# Fitting a nanobody to a HicB family antitoxin

How does a binder meet acidic side chains, exposed backbone and greasy patches all on one surface? That was the problem posed by this site on a HicB family antitoxin from Macrococcus.

Target sequence: MMNNLEYYMSLDYTMNIRTDTDFDQSKYFIATFVELEGLEGTGNTIEAAINDLNDAKENWFKVNIDLNRNIPEPHTSIKNNPTKLTVRLPYTLNQQIEDYMNYEGISKNNAINSLISSGLIREASKRYGISAH

Starting nanobody: QVQLVESGGGLVQPGGSLRLSCAASGFTLSDYYASWVRQAPGEGFEWVSSITPDGAVLDGDSAKGRFTTSRDDAKNTLYLQMSNLQPEDTGVYYCATSDAFRRSGGFDSWGQGTQVTVSS

Predicted structure:
Amino acid sequence: MMNNLEYYMSLDYTMNIRTDTDFDQSKYFIATFVELEGLEGTGNTIEAAINDLNDAKENWFKVNIDLNRNIPEPHTSIKNNPTKLTVRLPYTLNQQIEDYMNYEGISKNNAINSLISSGLIREASKRYGISAH
Amino acid sequence: QVQLVESGGGLVQPGGSLRLSCAASGFTLSDYYASWVRQAPGEGFEWVSSITPDGAVLDGDSAKGRFTTSRDDAKNTLYLQMSNLQPEDTGVYYCATSDAFRRSGGFDSWGQGTQVTVSS
Repeated sequence: MMNNLEYYMSLDYTMNIRTDTDFDQSKYFIATFVELEGLEGTGNTIEAAINDLNDAKENWFKVNIDLNRNIPEPHTSIKNNPTKLTVRLPYTLNQQIEDYMNYEGISKNNAINSLISSGLIREASKRYGISAH
Repeated sequence: QVQLVESGGGLVQPGGSLRLSCAASGFTLSDYYASWVRQAPGEGFEWVSSITPDGAVLDGDSAKGRFTTSRDDAKNTLYLQMSNLQPEDTGVYYCATSDAFRRSGGFDSWGQGTQVTVSS
């Protein structure tokens, strides 16, 4: 499935900043996105290089979308993909989760995540048992 | 040995057309991003357009609708076809190469430039 310009412009790519010396011995900054090879922004300040990179990114995405090229997504996008698990719930536990869903006005997925998060916090508190060390 | 030489500049009336050429020698132009950059009197450099190694063209705001960038791989030459020229287009036009798409300084190679003057 092809994504549009708006999708890619919304993604959080990993930025890298470095310096280099121009042919006249002046120093300048180079801003890049780690995941996007072949795209650079430059400037006499870090801010200028970042601004140039962001403007150039739009040009770069447009061309790559028009040419039907694969556009890498950020490493953080991959890290944020949720894990899917299939579990068997006892009848009474499922009823308790549904009661919680209805009380909170949230989806079953959100209810399960909320209850698991609360349980993990409680278990961490028990294991470390100390609050002022 | 590596050289970029621009040509085709000159004096033209408003509304006129010019075709700029940039002949590369000592290296294969299509191995790099190739760009047109211009400098008006008393001003900084402005990115006009670029062409990727595989032939895709990226246009700056000044180029859209008026300028066409192309590359002839057999002649190892970059072109800028300019139409509907206005006094604001006056300046020195440079070709430059880089390993990546860049819109501003830090290019690997530069030509000496060719003067374009638009005036009545």

Numbering ran sequentially along each chain, without an antibody scheme. Every structure and verdict here came from computed predictions of the interface, with no affinity measured.

At the start, the binder's CDR3 lay between the target's strand around T42 and its helix bearing D52 and D55. CDR2 sat farther along that helix, near target V63.

## R to S at position 102

Replacing R with S at position 102 in CDR3 made predicted binding far weaker. Although close to the like charge of target R18, the arginine had formed a salt bridge with target E40, hydrogen-bonded to Y28 and rested against T42. Serine was probably too short to do that work, and no reliable pose emerged.

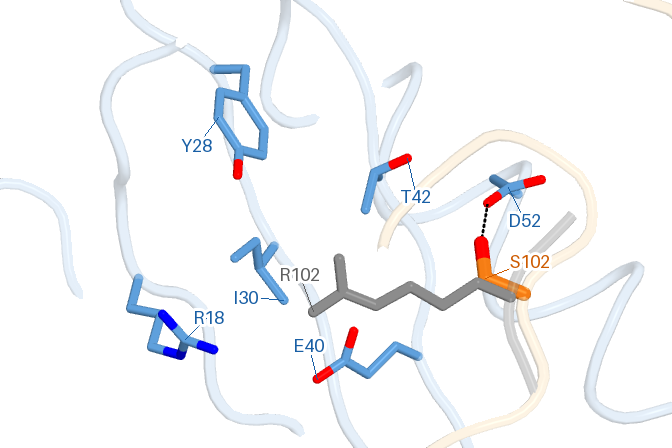
R (gray) to S (orange) at position 102, with target residues including R18, Y28, E40 and T42 in blue. These views use one predicted model apiece and draw its polar contacts as dashes; only those that persist from model to model count as bonds in the text.

## R to L at position 102, R to K at 103

This variant paired R to L at position 102 with R to K at 103, and ranked far lower than the start. Binder R103 had formed salt bridges with target D52 and D55. Lysine kept that charge in a different shape, while leucine could not pair with target E40. The model was too uncertain to apportion the loss.

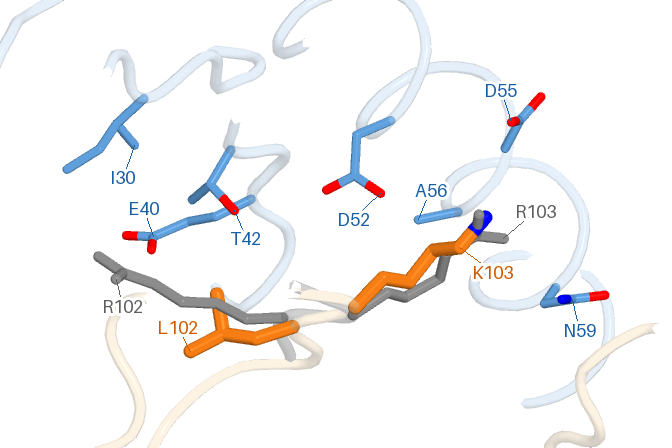
R to L at position 102 and R to K at 103, near target E40, D52 and D55.

## L to N at position 58

With L to N at position 58 in CDR2, the nanobody was predicted to bind far worse. Leucine had nestled against target N59 and V63. The variant could not be placed confidently, but a polar amide plausibly made a poor partner for valine.

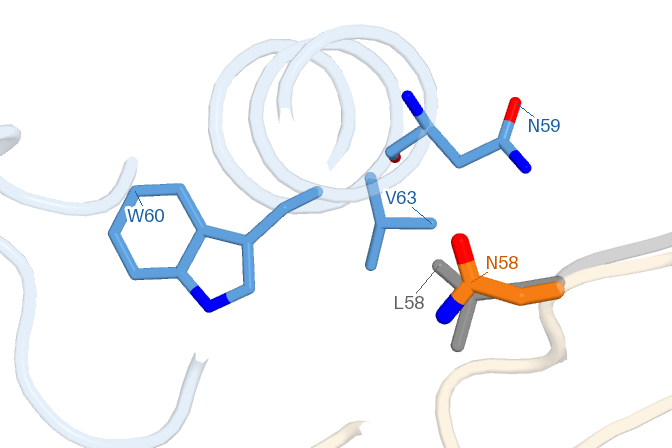
L to N at position 58, beside target N59, W60 and V63.

## L to V at position 58, R to V at 103, G to E at 106

Predicted binding was far weaker after L to V at position 58, R to V at 103 and G to E at 106. These shortened a helix contact, removed the partner of target D52 and D55, and put an acid near target D22. Any could have mattered, and the pose was unresolved.

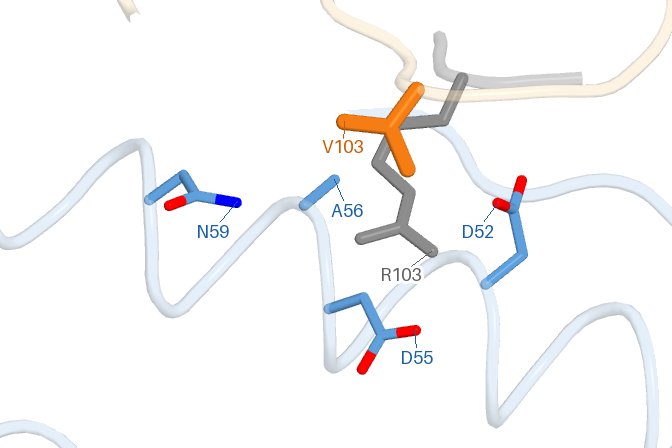
R to V at position 103, facing target D52, D55, A56 and N59.

## L to I at position 58, D to E at 59

Together, L to I at position 58 and D to E at 59 ranked higher than the start, giving a new current lead. Isoleucine met target N59 and V63 as leucine had, and the binder's acid still only grazed target N59. These contacts did not explain the gain.

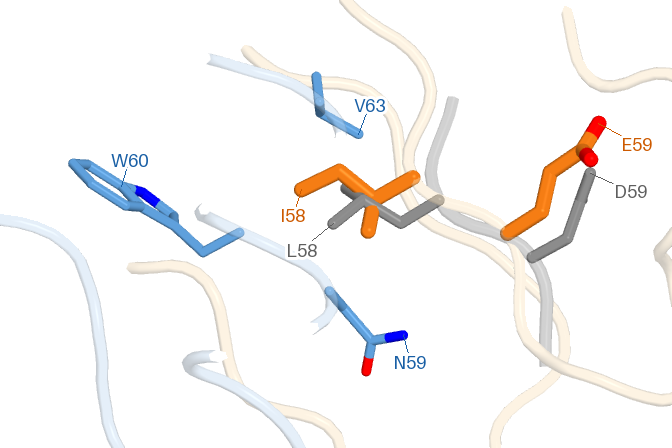
L to I at position 58 and D to E at 59, beside target N59, W60 and V63.

## D to L at position 54, R to L at 102, G to L at 106

The replacements D to L at position 54, R to L at 102 and G to L at 106 ranked far below the current lead. Leucines could not reproduce the salt bridges from binder D54 to target R69 or binder R102 to target E40. Bulk at 106 may also have hurt, though no dependable structure settled the matter.

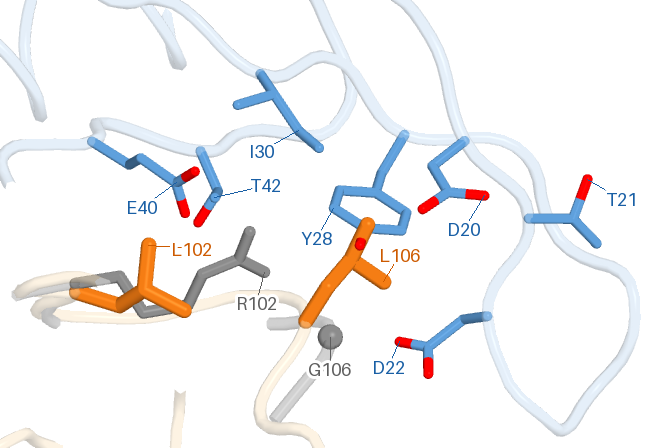
R to L at position 102 and G to L at 106, overlaid on the earlier pose near target D22, Y28 and E40.

## A to W at position 100, R to H at 102

A variant with A to W at position 100 and R to H at 102 was predicted to bind far worse. The small alanine had fitted against target G38 and E40. Tryptophan may have crowded that loop, and histidine lacked arginine's reach and steady charge. The binding geometry remained uncertain.

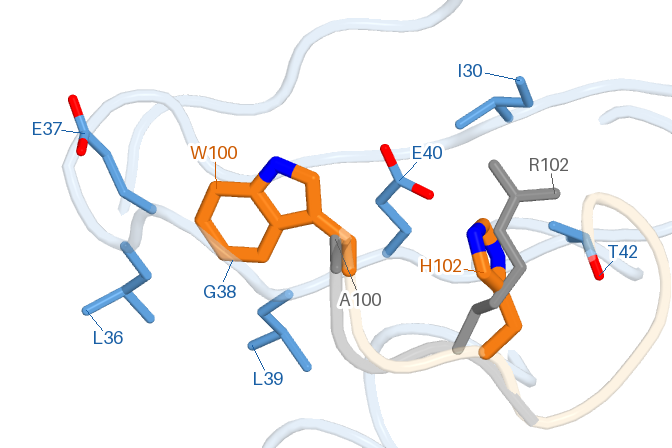
A to W at position 100 and R to H at 102, overlaid on the earlier pose near target G38, E40 and T42.

## E to Y at position 59, F to S at 101, R to W at 103

Combining E to Y at position 59, F to S at 101 and R to W at 103 greatly weakened predicted binding. Binder F101 had made backbone hydrogen bonds with target G38 and E40 while contacting L39, A56, N59 and W60. Losing its ring, or the charge at 103, could explain why no convincing complex appeared.

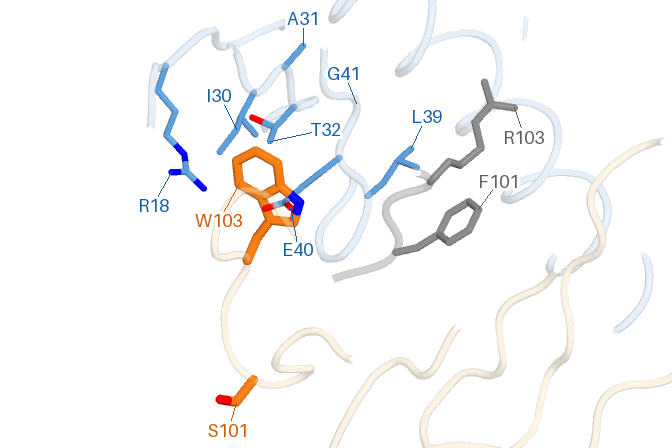
F to S at position 101 and R to W at 103, overlaid on the earlier pose with target I30, L39 and E40.

## V to T at position 57, A to G at 100, G to S at 106

With V to T at position 57, A to G at 100 and G to S at 106, the design ranked far lower. Position 100 lost its methyl group beside target G38 and E40, while the other two positions had only brushed the target. Altered loop flexibility was one possible cause, but there was no trustworthy pose to inspect.

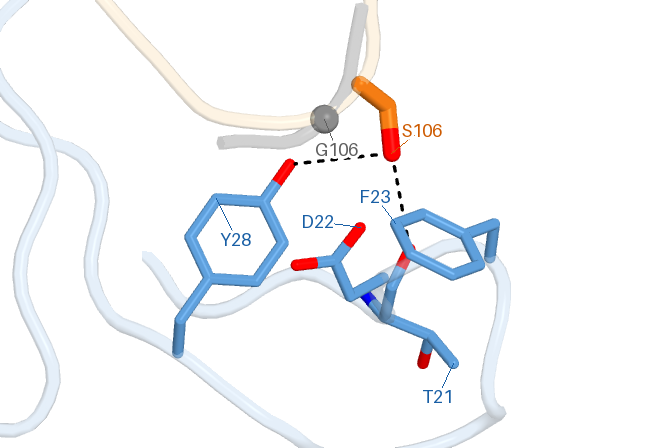
G to S at position 106, near target D22, F23 and Y28.

## G to L at position 105

Predicted binding grew stronger with G to L at position 105, and this variant became the current lead. Glycine had scarcely reached target T42, whereas leucine lay against Y28, T42 and G43. Next door, binder G106 gained a backbone hydrogen bond to target D22. The new side chain apparently covered unused surface and may have steadied the loop.

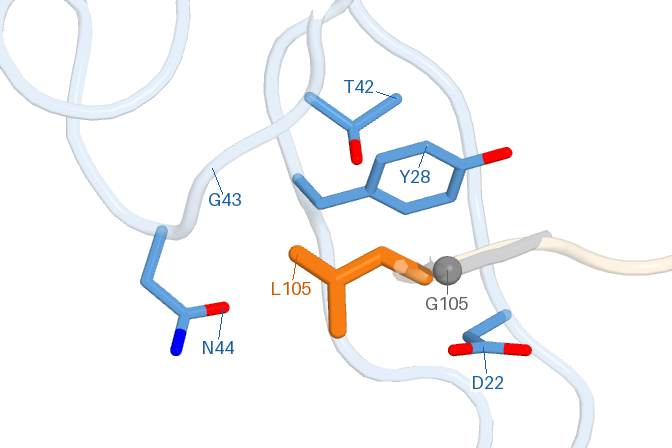
G to L at position 105, with target D22, Y28, T42 and G43.

## R to Y at position 103

On its own, R to Y at position 103 ranked far lower than the current lead. Arginine had paired with target D52 and D55 and hydrogen-bonded to N59. Neutral tyrosine yielded no clear binding mode, suggesting that this acidic stretch of helix needed a positive partner.

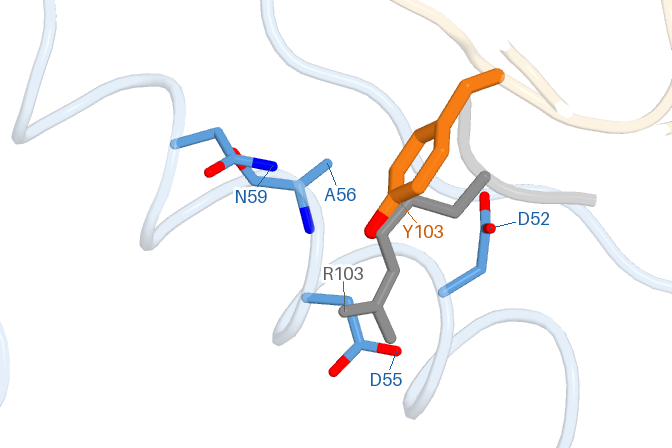
R to Y at position 103, facing target D52, D55 and N59.

## G to Q at position 106

After G to Q at position 106, the nanobody was predicted to bind far worse. Glycine's backbone bond to target D22 gave way to contact with target Y28 and a hydrogen bond to T42. Meanwhile binder R102 lost its bond to target Y28, and binder R103 traded its salt bridges for a hydrogen bond to the target D55 backbone. The new contacts seemed to cost more valuable ones elsewhere.

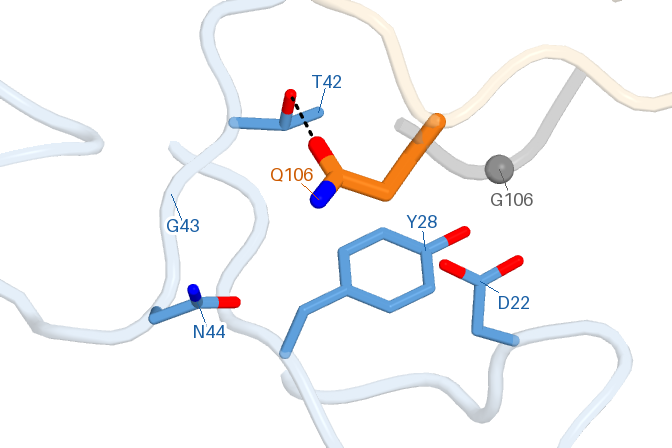
G to Q at position 106, near target D22, Y28 and T42.

## S to L at position 104, F to I at 107

The pair S to L at position 104 and F to I at 107 ranked far lower. Serine had hydrogen-bonded to target T42 through backbone and side chain, while binder F107 only skimmed target F23. The missing hydroxyl was a reasonable suspect, although it was not tested alone and the pose was unreliable.

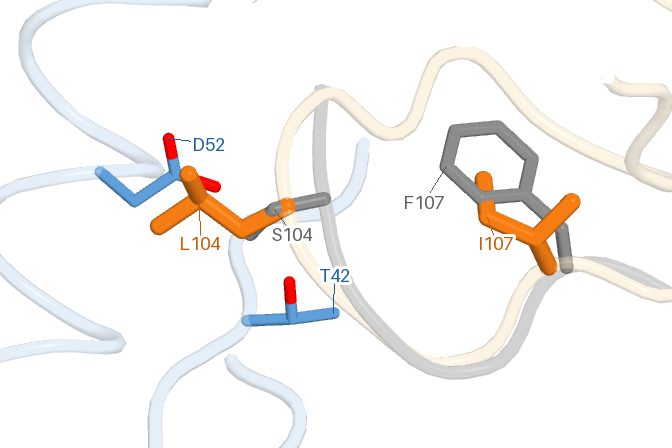
S to L at position 104 and F to I at 107, with target T42 and D52.

## T to S at position 52, I to F at 58, D to K at 99

A variant carrying T to S at position 52, I to F at 58 and D to K at 99 was predicted to bind better and became the current lead. Phenylalanine kept contact with target N59 and V63 and also reached W60. Elsewhere, binder W47 and F101 stopped packing against target N59, as did binder R103 against target A56. The larger ring may have helped, but so might binder positions 52 and 99, despite making no lasting target contact before or after.

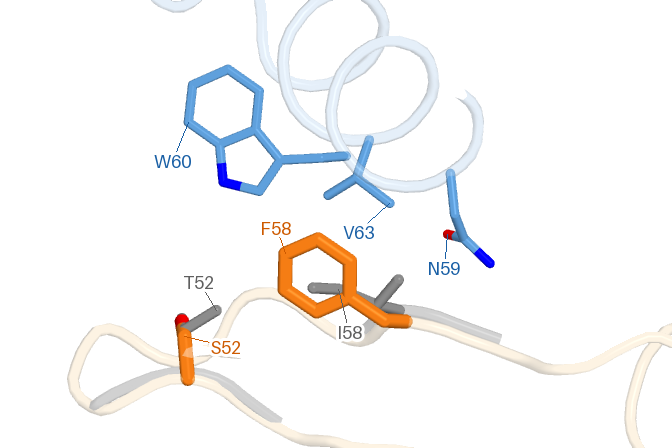
I to F at position 58 and T to S at 52, with target N59, W60 and V63.

## R to P at position 103, S to A at 104

Predicted binding was far weaker with R to P at position 103 and S to A at 104. Gone were the charge facing target D52 and D55 and the hydroxyl facing T42. Proline may also have distorted the loop, though no credible pose was available to check.

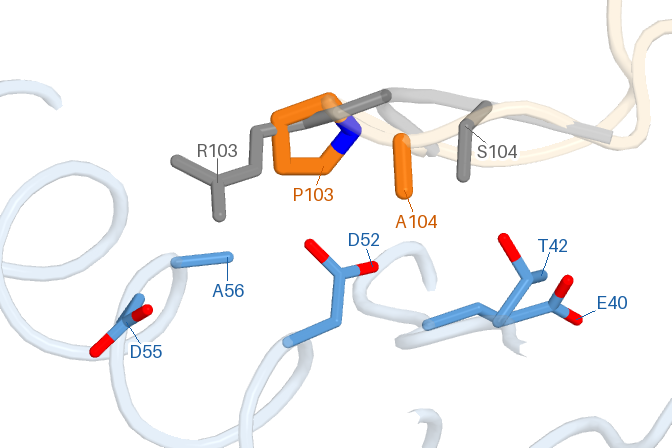
R to P at position 103 and S to A at 104, near target T42, D52 and D55.

## What the target favored

The best design carried S52, F58, E59, K99 and L105. It ranked far higher than the start, with a confidently predicted interface.

Final sequence: QVQLVESGGGLVQPGGSLRLSCAASGFTLSDYYASWVRQAPGEGFEWVSSISPDGAVFEGDSAKGRFTTSRDDAKNTLYLQMSNLQPEDTGVYYCATSKAFRRSLGFDSWGQGTQVTVSS

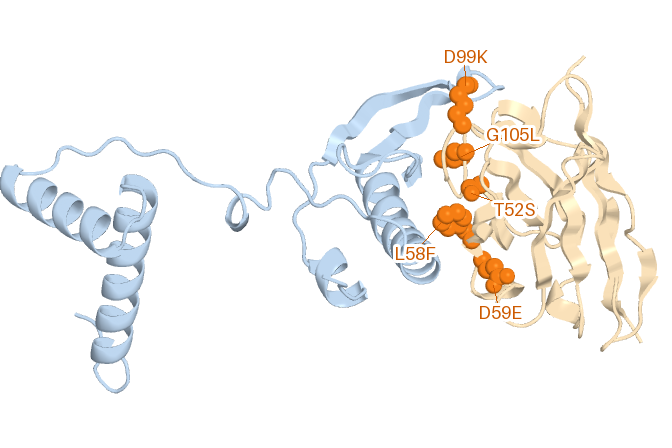
The final complex, with the target pale blue, the binder pale orange and side chains changed from the start as orange spheres.

The predictions favored a CDR3 with arginines at 102, facing target E40, and at 103, facing target D52 and D55. They rewarded leucine at 105 against target Y28, T42 and G43, glycine at 106 beside target D22, and a sizeable hydrophobic residue at 58 near target V63.

The favored binder also kept a small A100, an aromatic F101 with its backbone bonded to the target loop, an S104 hydroxyl for target T42, and D54 opposite target R69, although none of these was varied alone. The changes to avoid, by these predictions, were removing either arginine, putting a polar amide at 58, and adding a side chain at 106.